Researcher: The site on this cupin domain-containing protein from an unclassified Sphingobium combines strands with loops that mix small, nonpolar and charged residues. A binder has to satisfy backbone polar groups while fitting its side chains to that uneven surface. Here are the starting sequences.

Target: MADEPEGSTTLLLEATSSWNDVKYSAYPSGRPKLTTVRMTIPANSKLHWHKHLMPNAAYFVSGELKVEERETGRTATYHAGQAFAESIDNVHRGVTGKEPVVAIVAYAGAEGKALSVPSANEGVADD

Starting minibinder, 84 residues: GERRVTIEVEESNDDGDVYQINVTEESDDEKIIYPPQIVNIDDQADLDALAFELRQYMVEFKDNPEALERFERLLRAVLERKRQ

A model of the two together, with the target as the first chain:
Amino acid sequence: MADEPEGSTTLLLEATSSWNDVKYSAYPSGRPKLTTVRMTIPANSKLHWHKHLMPNAAYFVSGELKVEERETGRTATYHAGQAFAESIDNVHRGVTGKEPVVAIVAYAGAEGKALSVPSANEGVADD
Amino acid sequence: GERRVTIEVEESNDDGDVYQINVTEESDDEKIIYPPQIVNIDDQADLDALAFELRQYMVEFKDNPEALERFERLLRAVLERKRQ
């Protein structure tokens, strides 16, 4: 019989720049406001082009998400058990395949700062 | 296929002061999800941010009268809430 449980810590993400190499320069000014959401993106869907005004990180609970940077067309793909750092002030989107995606996203924001800003006026409409 | 826009507002916590706004576009072969907007309706700064975002959605959907009307109604409700 085990006398004590063994704990562990596994590093999932440590970043000073985003998945697409956009450097983080500072947290937003103002009173900090942390927001953590559980986000579900249906299968065969696109999470519309948008950008963030603060550092944020996602951990993927299930599914597989392709993230895409609009300016360069650069992509990366993440699946359950992985985390990634999203870019600040840089337009990107997410694309799901045959499975829905569930992610936990933590935003290190500030009061009065929207979590995301849609970039529809400059979006690529062909997708 | 006809493109349908859905705008949903739902309580995001049990205290009744945080709401989530979800916007989607659907057609026969495409589903587009807009990043959700989170608002604490008792927080003036949150209401300011939401009003800004709703105006951006109105620009995005300027050619869709039905969606425009719904975003305008939400914006009016936000502005009324700001006045208490």
């Amino acid at each position: 019989m085990a006398d004590e449980p063994e704990g562990s810590t596994t590093l999932l993400l440590e970043a000073t720049s985003s998945w697409n190499d956009v450097k983080y320069s500072a947290y937003p000014s103002g009173r900090p406001k942390l927001t953590t959401v559980r986000m579900t993106i249906p299968a065969n869907s696109k999470l519309h082009w948008h950008k963030h005004l603060m550092p944020n990180a996602a951990y993927f609970v299930s599914g597989e998400l392709k993230v895409e940077e609009r300016e360069t067309g650069r992509t990366a793909t993440y699946h359950a058990g992985q985390a990634f750092a999203e870019s600040i002030d840089n337009v990107h989107r997410g694309v799901t395949g045959k499975e829905p995606v569930v992610a936990i996203v933590a935003y290190a924001g500030a009061e009065g700062k929207a979590l995301s800003v849609p970039s529809a006026n400059e979006g690529v409409a062909d997708d | 296929g006809e493109r349908r826009v859905t705008i949903e507002v739902e309580e995001s916590n049990d205290d009744g002061d945080v709401y989530q706004i979800n916007v989607t576009e659907e057609s026969d072969d495409e589903k587009i999800i807009y990043p959700p907007q989170i608002v604490n309706i008792d927080d003036q700064a949150d209401l300011d941010a939401l009003a800004f975002e709703l105006r951006q959605y109105m620009v995005e959907f300027k050619d869709n009268p039905e969606a425009l009307e719904r975003f305008e109604r939400l914006l009016r409700a936000v502005l009324e809430r700001k006045r208490q």

Modeller: All the structures and effects here are computed rather than measured. At the start, the binder's third strand pairs with the target's backbone at K46 and H48. The binder's first helix lies along the target's E111 to A120, and its D46 forms a salt bridge with target K33.

Researcher: What's the binding outcome of P35A with Q37R?

Modeller: A predicted reduction. Binder P35, in the loop after the pairing strand, rests against target L47, H50 and S116, while binder Q37 grazes target A114 and S116. The mutant cannot be placed reliably, so its contacts offer no explanation and neither mutation can be singled out. The starting design remains the running best.

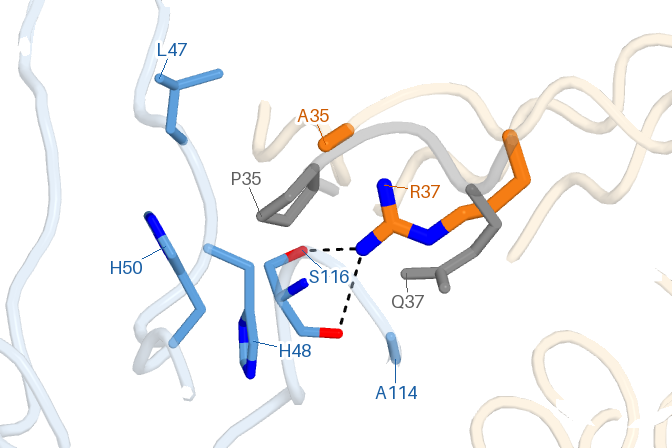
P35A and Q37R near target L47, H50 and S116, with old side chains gray, new ones orange and target residues blue. These views use one predicted model apiece and draw its polar contacts as dashes; the text goes by what most predictions agree on, which may be fewer bonds.

Researcher: Does combining Q37N, I38T and E53I improve binding to the target?

Modeller: Yes, in the prediction. The shorter amide of binder N37 hydrogen-bonds to the backbone of target L115 and S116. In the binder's first helix, I53 keeps the glutamate's contact with target A114 and adds V117, nonpolar neighbours that plausibly prefer a hydrocarbon to a charge. Binder T38 just brushes target L115, where isoleucine had no lasting contact. The credit is shared, and this becomes the running best.

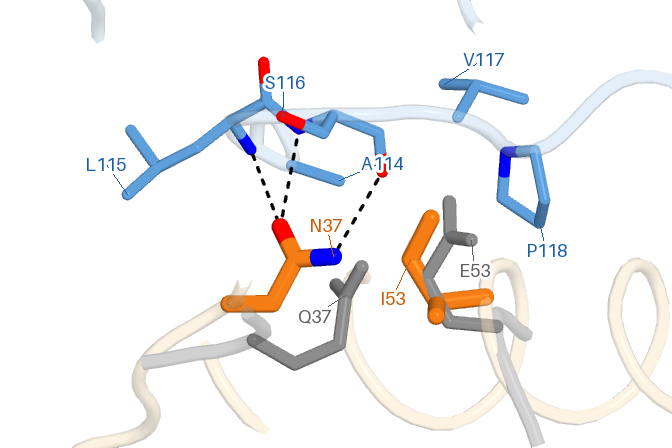
E53I and Q37N beside target A114, L115, S116 and V117.

Researcher: Compare the design carrying Y34Q, N37Q and T38L with the running best: which binds more tightly?

Modeller: Neither; they look equivalent in the prediction. Binder Q34 keeps target H48 but loses the tyrosine's contact with P118, and binder Q37 hydrogen-bonds to the target backbone at S116 but no longer at L115. Meanwhile, binder L38 settles against target L115. Gains and losses may cancel, and the mutations are not kept.

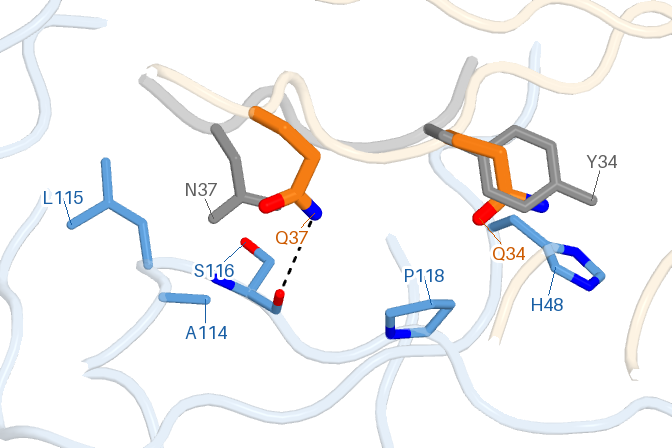
N37Q and Y34Q with target H48, L115, S116 and P118.

Researcher: Is this binder improved by D43N?

Modeller: It appears so, with tighter binding predicted. Binder D43 sits in a loop close to target E111, putting negative charges together. Asparagine is similar in shape but neutral, and it touches E111 only lightly, so the gain probably comes from relieving repulsion. This is the new running best.

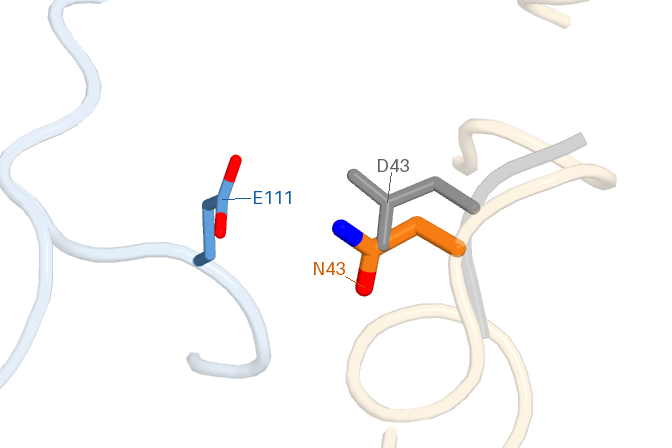
D43N next to target E111.

Researcher: Does E30P disrupt the binder's association with the target?

Modeller: No, predicted association is essentially unaffected. On the pairing strand, binder E30 skims target K46, whereas proline sits against both S45 and K46. Next door, binder K31 gains a backbone hydrogen bond to target N44 but loses contact with P42. The rearrangement brings no net benefit, so E30 stays.

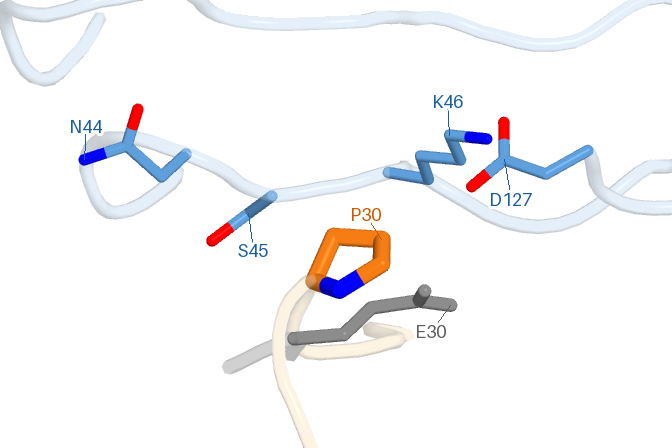
E30P alongside target N44, S45 and K46.

Researcher: What's the binding outcome of K31R with T38Y?

Modeller: A predicted improvement. Binder R31 preserves the backbone pairing with target K46 and leans on S45, where lysine leaned on P42. Binder Y38 lies against target V37 and L115, while threonine scarcely reached L115. A large ring seems well suited to covering those nonpolar side chains, though this design cannot separate the mutations. Both enter the running best.

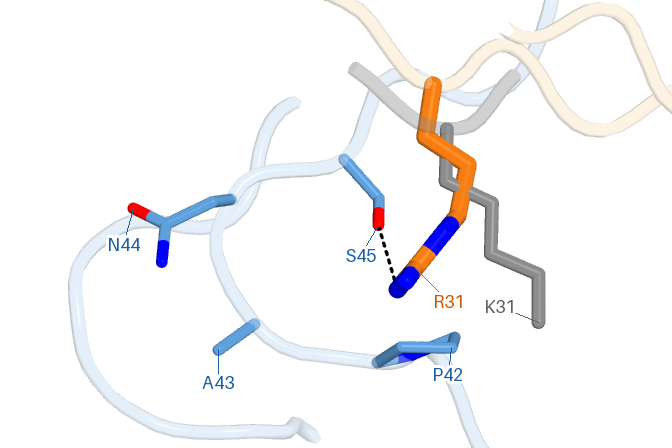
K31R near target P42, A43, N44 and S45.

Researcher: Does Q56I with E60I improve binding to the target?

Modeller: Yes, according to the prediction. Both are in the binder's first helix. I56 meets target P118, as glutamine did. Binder I60 gives up the glutamate's hydrogen bonds to target H48 and the A120 backbone, and instead covers P118, S119 and A120. Binder Y34 now hydrogen-bonds to target H48, binder R31 bonds to the target's A43 backbone, and binder I53 reaches target P118. Nonpolar enclosure of that proline may outweigh the lost bonds. This becomes the running best.

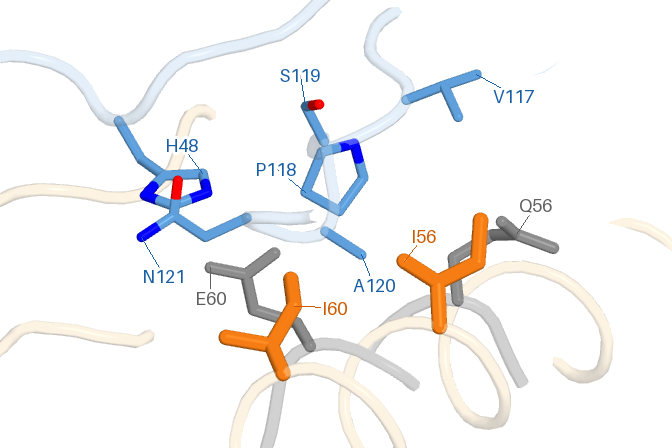
E60I and Q56I with target H48, P118, S119 and A120.

Researcher: Compare the design carrying Y38T and D42T with the running best: which binds more tightly?

Modeller: The running best is predicted to. Binder T38 loses target V37 and only grazes L115. In the binder's loop, T42 brushes target E111, where aspartate had no persistent contact. Binder N40 and N43 gain hydrogen bonds to target K33 and E111, respectively, but binder I53 loses target V117 and P118. The lost nonpolar contact is a likely cause, and both mutations are dropped.

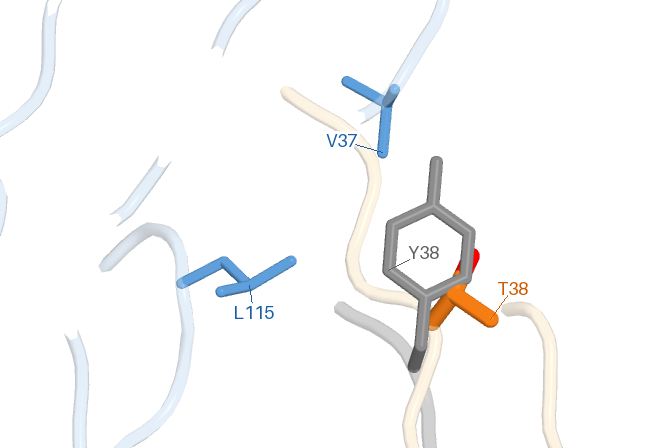
Y38T facing target V37 and L115.

Researcher: Is this binder improved by P35V, A45L and A49P together?

Modeller: It appears not; predicted binding hardly changes. Binder V35 touches target L47 and S116 as well as H50, the proline's partner in the running best. In the binder's helix, L45 meets target E111, where alanine skimmed G112, and P49 extends from target G112 to K113 and A114. More contact does not help here, for no evident reason, and none is kept.

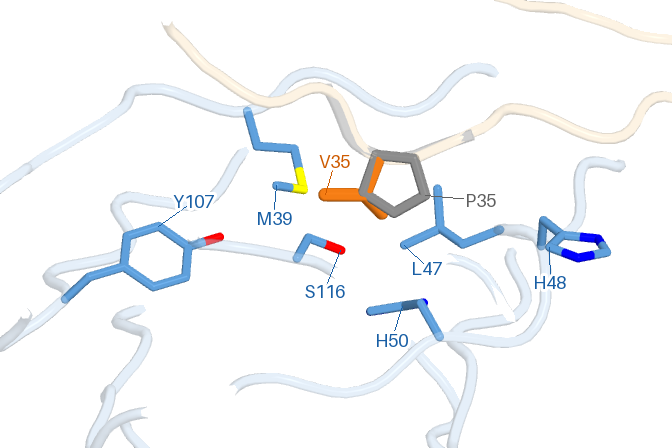
P35V among target L47, H50 and S116.

Researcher: Does D14V with Y38T disrupt association with the target?

Modeller: Yes, association is predicted to weaken. Binder position 14 makes no stable target contact as either residue. Binder T38 only skims target V37 and L115, and binder I53 again loses target V117 and P118. Since both designs with Y38T fare worse, losing the ring is the likely common cause. The running best stands.

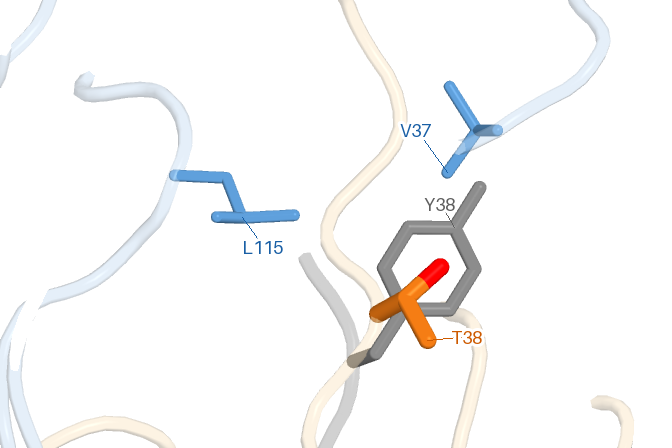
Y38T beside target V37 and L115.

Researcher: What's the binding outcome of I33V with N43S?

Modeller: A predicted reduction. On the pairing strand, binder V33 retains the isoleucine's contacts with target P42 and L47 and its backbone bonds to K46 and H48. Binder S43 grazes target E111, as asparagine did. Elsewhere, binder I53 loses target V117 and P118, and binder R31 loses a hydrogen bond to target S45, though binder D42 gains a salt bridge to target K33. The mutated residues' own contacts don't explain the decline, and neither is kept.

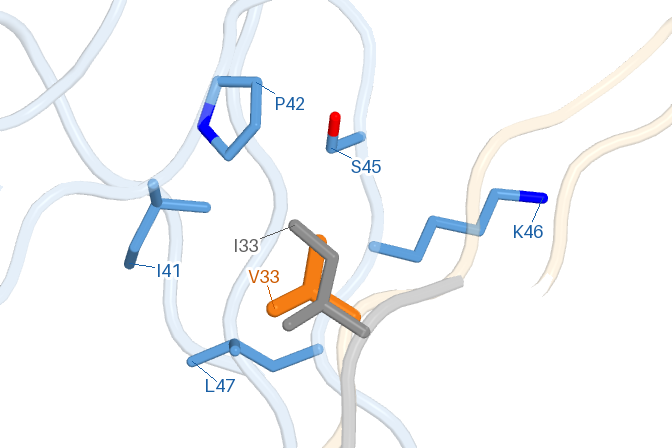
I33V with target P42, K46 and L47.

Researcher: Does I33L improve binding to the target?

Modeller: No, it's predicted to be roughly neutral. Binder L33 loses target L47 but keeps P42 and the backbone bonds to K46 and H48. With the pairing intact, the exact shape of this aliphatic side chain seems to matter little. I33 stays.

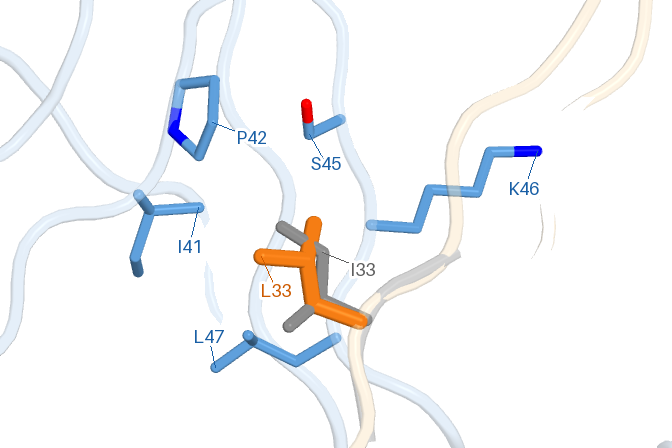
I33L near target P42, K46 and L47.

Researcher: Compare the design carrying I32V and Y34K with the running best: which binds more tightly?

Modeller: The running best, by a large predicted margin. Binder V32 still meets target H48. Binder K34 keeps a hydrogen bond to that histidine but loses the ring's snug fit against target H48 and P118. Binder R31 also loses contacts with target P42, A43 and S45. Glutamine at position 34 was tolerated in an earlier design, so the lysine's charge may matter as well as the missing ring, though I32V could contribute. Both are discarded.

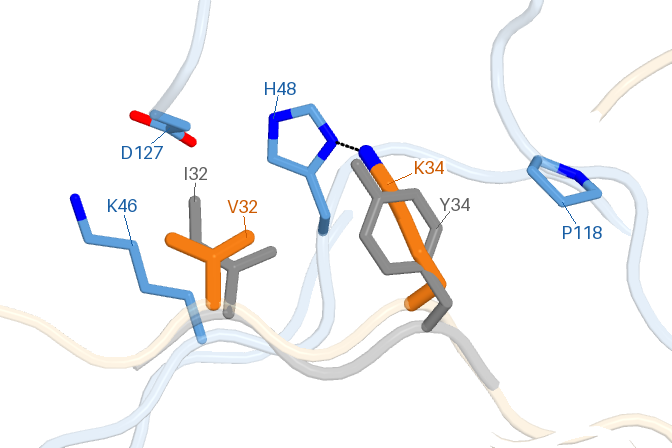
Y34K and I32V around target K46, H48 and P118.

Researcher: Is this binder improved by D28P with V59E?

Modeller: It appears not; the prediction is about the same. Binder loop position 28 stays clear of the target either way. In the binder's helix, E59 rests on target A120, which valine only brushed, but an alanine side chain offers its charge no partner. The running best is unchanged.

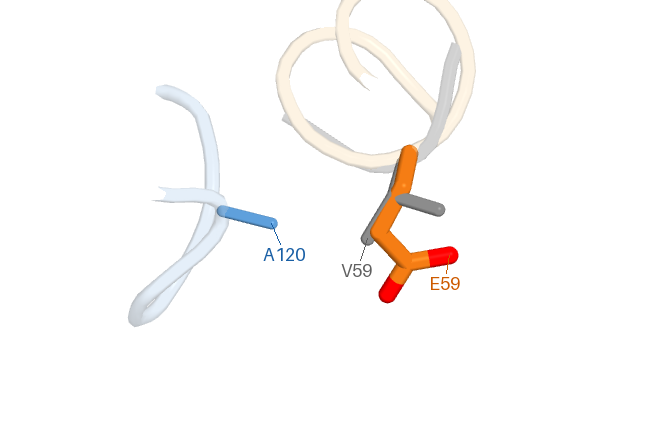
V59E next to target A120.

Researcher: Does I60A disrupt association with the target?

Modeller: Yes, weaker association is predicted. Binder I60 spans target P118, S119 and A120, whereas alanine scarcely reaches A120. Binder R31 also loses its bond to the target's A43 backbone. As a lone mutation, this suggests that being nonpolar is not enough without the bulk to cover the loop. I60 stays.

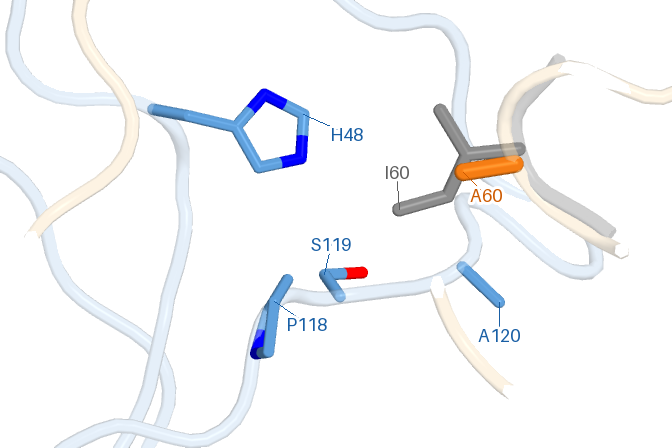
I60A facing target P118, S119 and A120.

Researcher: What's the binding outcome of Y38K?

Modeller: A predicted reduction. Binder K38 holds no lasting contact with the target, leaving V37 and L115 without the tyrosine's cover. Lysine is long, but flexible and charged, which presumably makes it a poor match for this patch. This isolates position 38 and agrees with the Y38T designs, so Y38 stays.

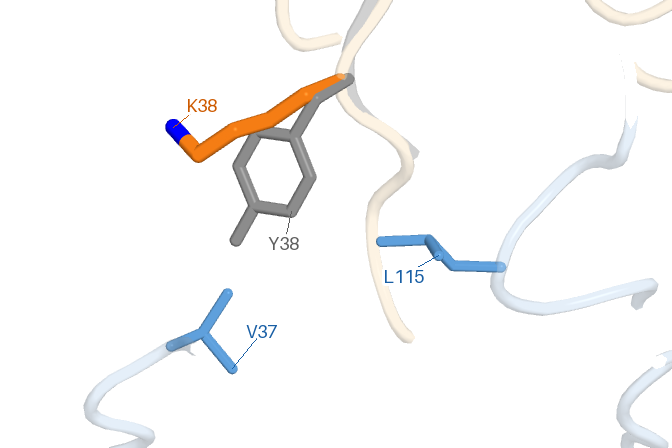
Y38K near target V37 and L115.

Researcher: Does combining I33V, L50M and R73E improve binding to the target?

Modeller: No, the predicted effect is roughly neutral. Binder V33 again preserves the isoleucine's contacts, while binder helix positions 50 and 73 engage the target neither before nor after. Valine's tolerance here hints that N43S, or the combination, caused the decline seen with I33V and N43S. Nothing is carried forward.

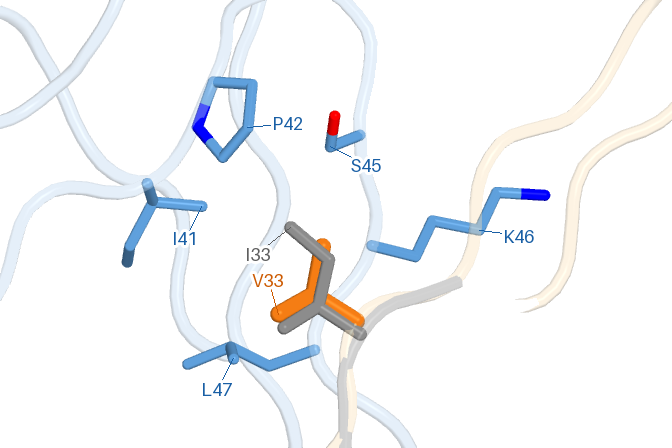
I33V beside target P42, K46 and L47.

Researcher: Compare the design carrying E2D and R73E with the running best: which binds more tightly?

Modeller: Neither; their predicted binding looks equivalent. Binder position 2, in a loop, and position 73, in the second helix, have no regular target contact in either design, which probably explains why even a charge reversal goes unnoticed. The running best stands.

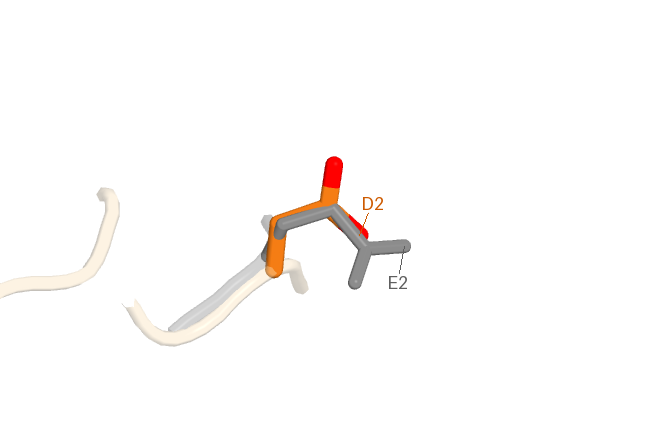
E2D, with no target residue close enough to be drawn.

Researcher: Is this binder improved by R31K with Y34H?

Modeller: It appears not; predicted binding worsens. Binder K31 keeps target P42 and the backbone pairing with K46, but lacks the arginine's hydrogen bonds to target S45 and the A43 backbone. Binder H34 still touches target H48, but loses the hydrogen bond to it and the contact with P118. Either loss could be responsible, and neither mutation is kept.

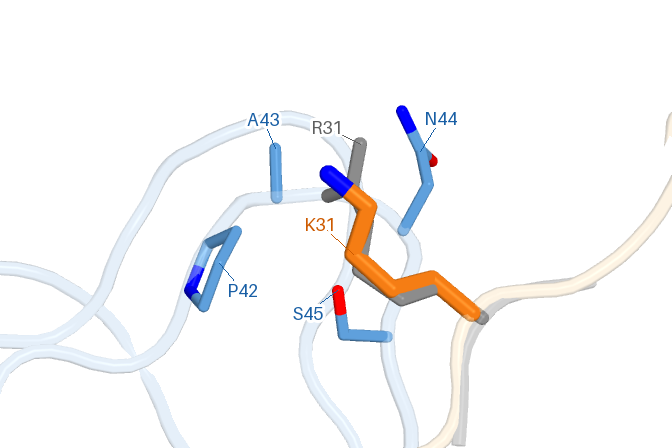
R31K alongside target P42, A43 and S45.

Researcher: Which design is best overall?

Modeller: The one carrying K31R, Q37N, I38Y, D43N, E53I, Q56I and E60I. It is predicted to bind far better than the starting design, and its interface is modelled with confidence.

Final sequence: GERRVTIEVEESNDDGDVYQINVTEESDDERIIYPPNYVNIDNQADLDALAFILRIYMVIFKDNPEALERFERLLRAVLERKRQ

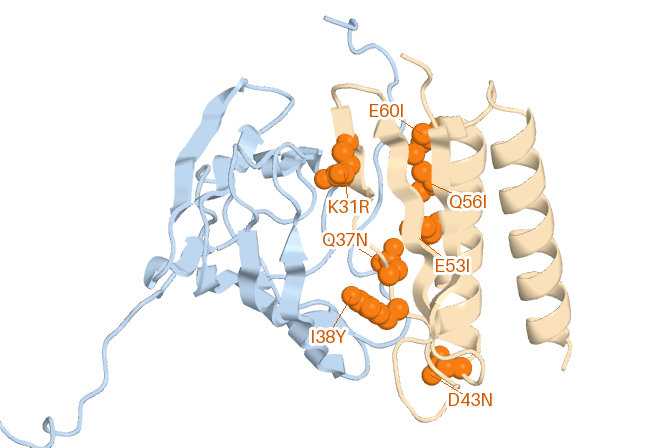
The whole final complex, with the target pale blue, the binder pale orange and side chains that differ from the start as orange spheres.

Researcher: What does this target want from a binder?

Modeller: The predictions favor a strand whose positions 31 and 33 pair with the target's backbone at K46 and H48, with an aliphatic side chain at 33. On the binder, they favor arginine at 31 to hydrogen-bond with target A43 and S45, tyrosine at 34 against target H48 and P118, and asparagine at 37 for the target's L115 and S116 backbone, though these preferences come from combined mutations.

Nonpolar cover has more direct support: a large ring at binder 38 over target V37 and L115, and a bulky side chain at binder 60 over target P118 to A120. Isoleucines at binder 53 and 56, with F52 and Y57, complete the surface around target V117 and P118. Binder D46 retains its salt bridge to target K33, while binder 43 does best as neutral asparagine near target E111.

The predictions argue against negative charge at binder 43, lysine or threonine at 38, alanine at 60 and, less certainly, lysine at 34. Extra contacts alone promise no gain.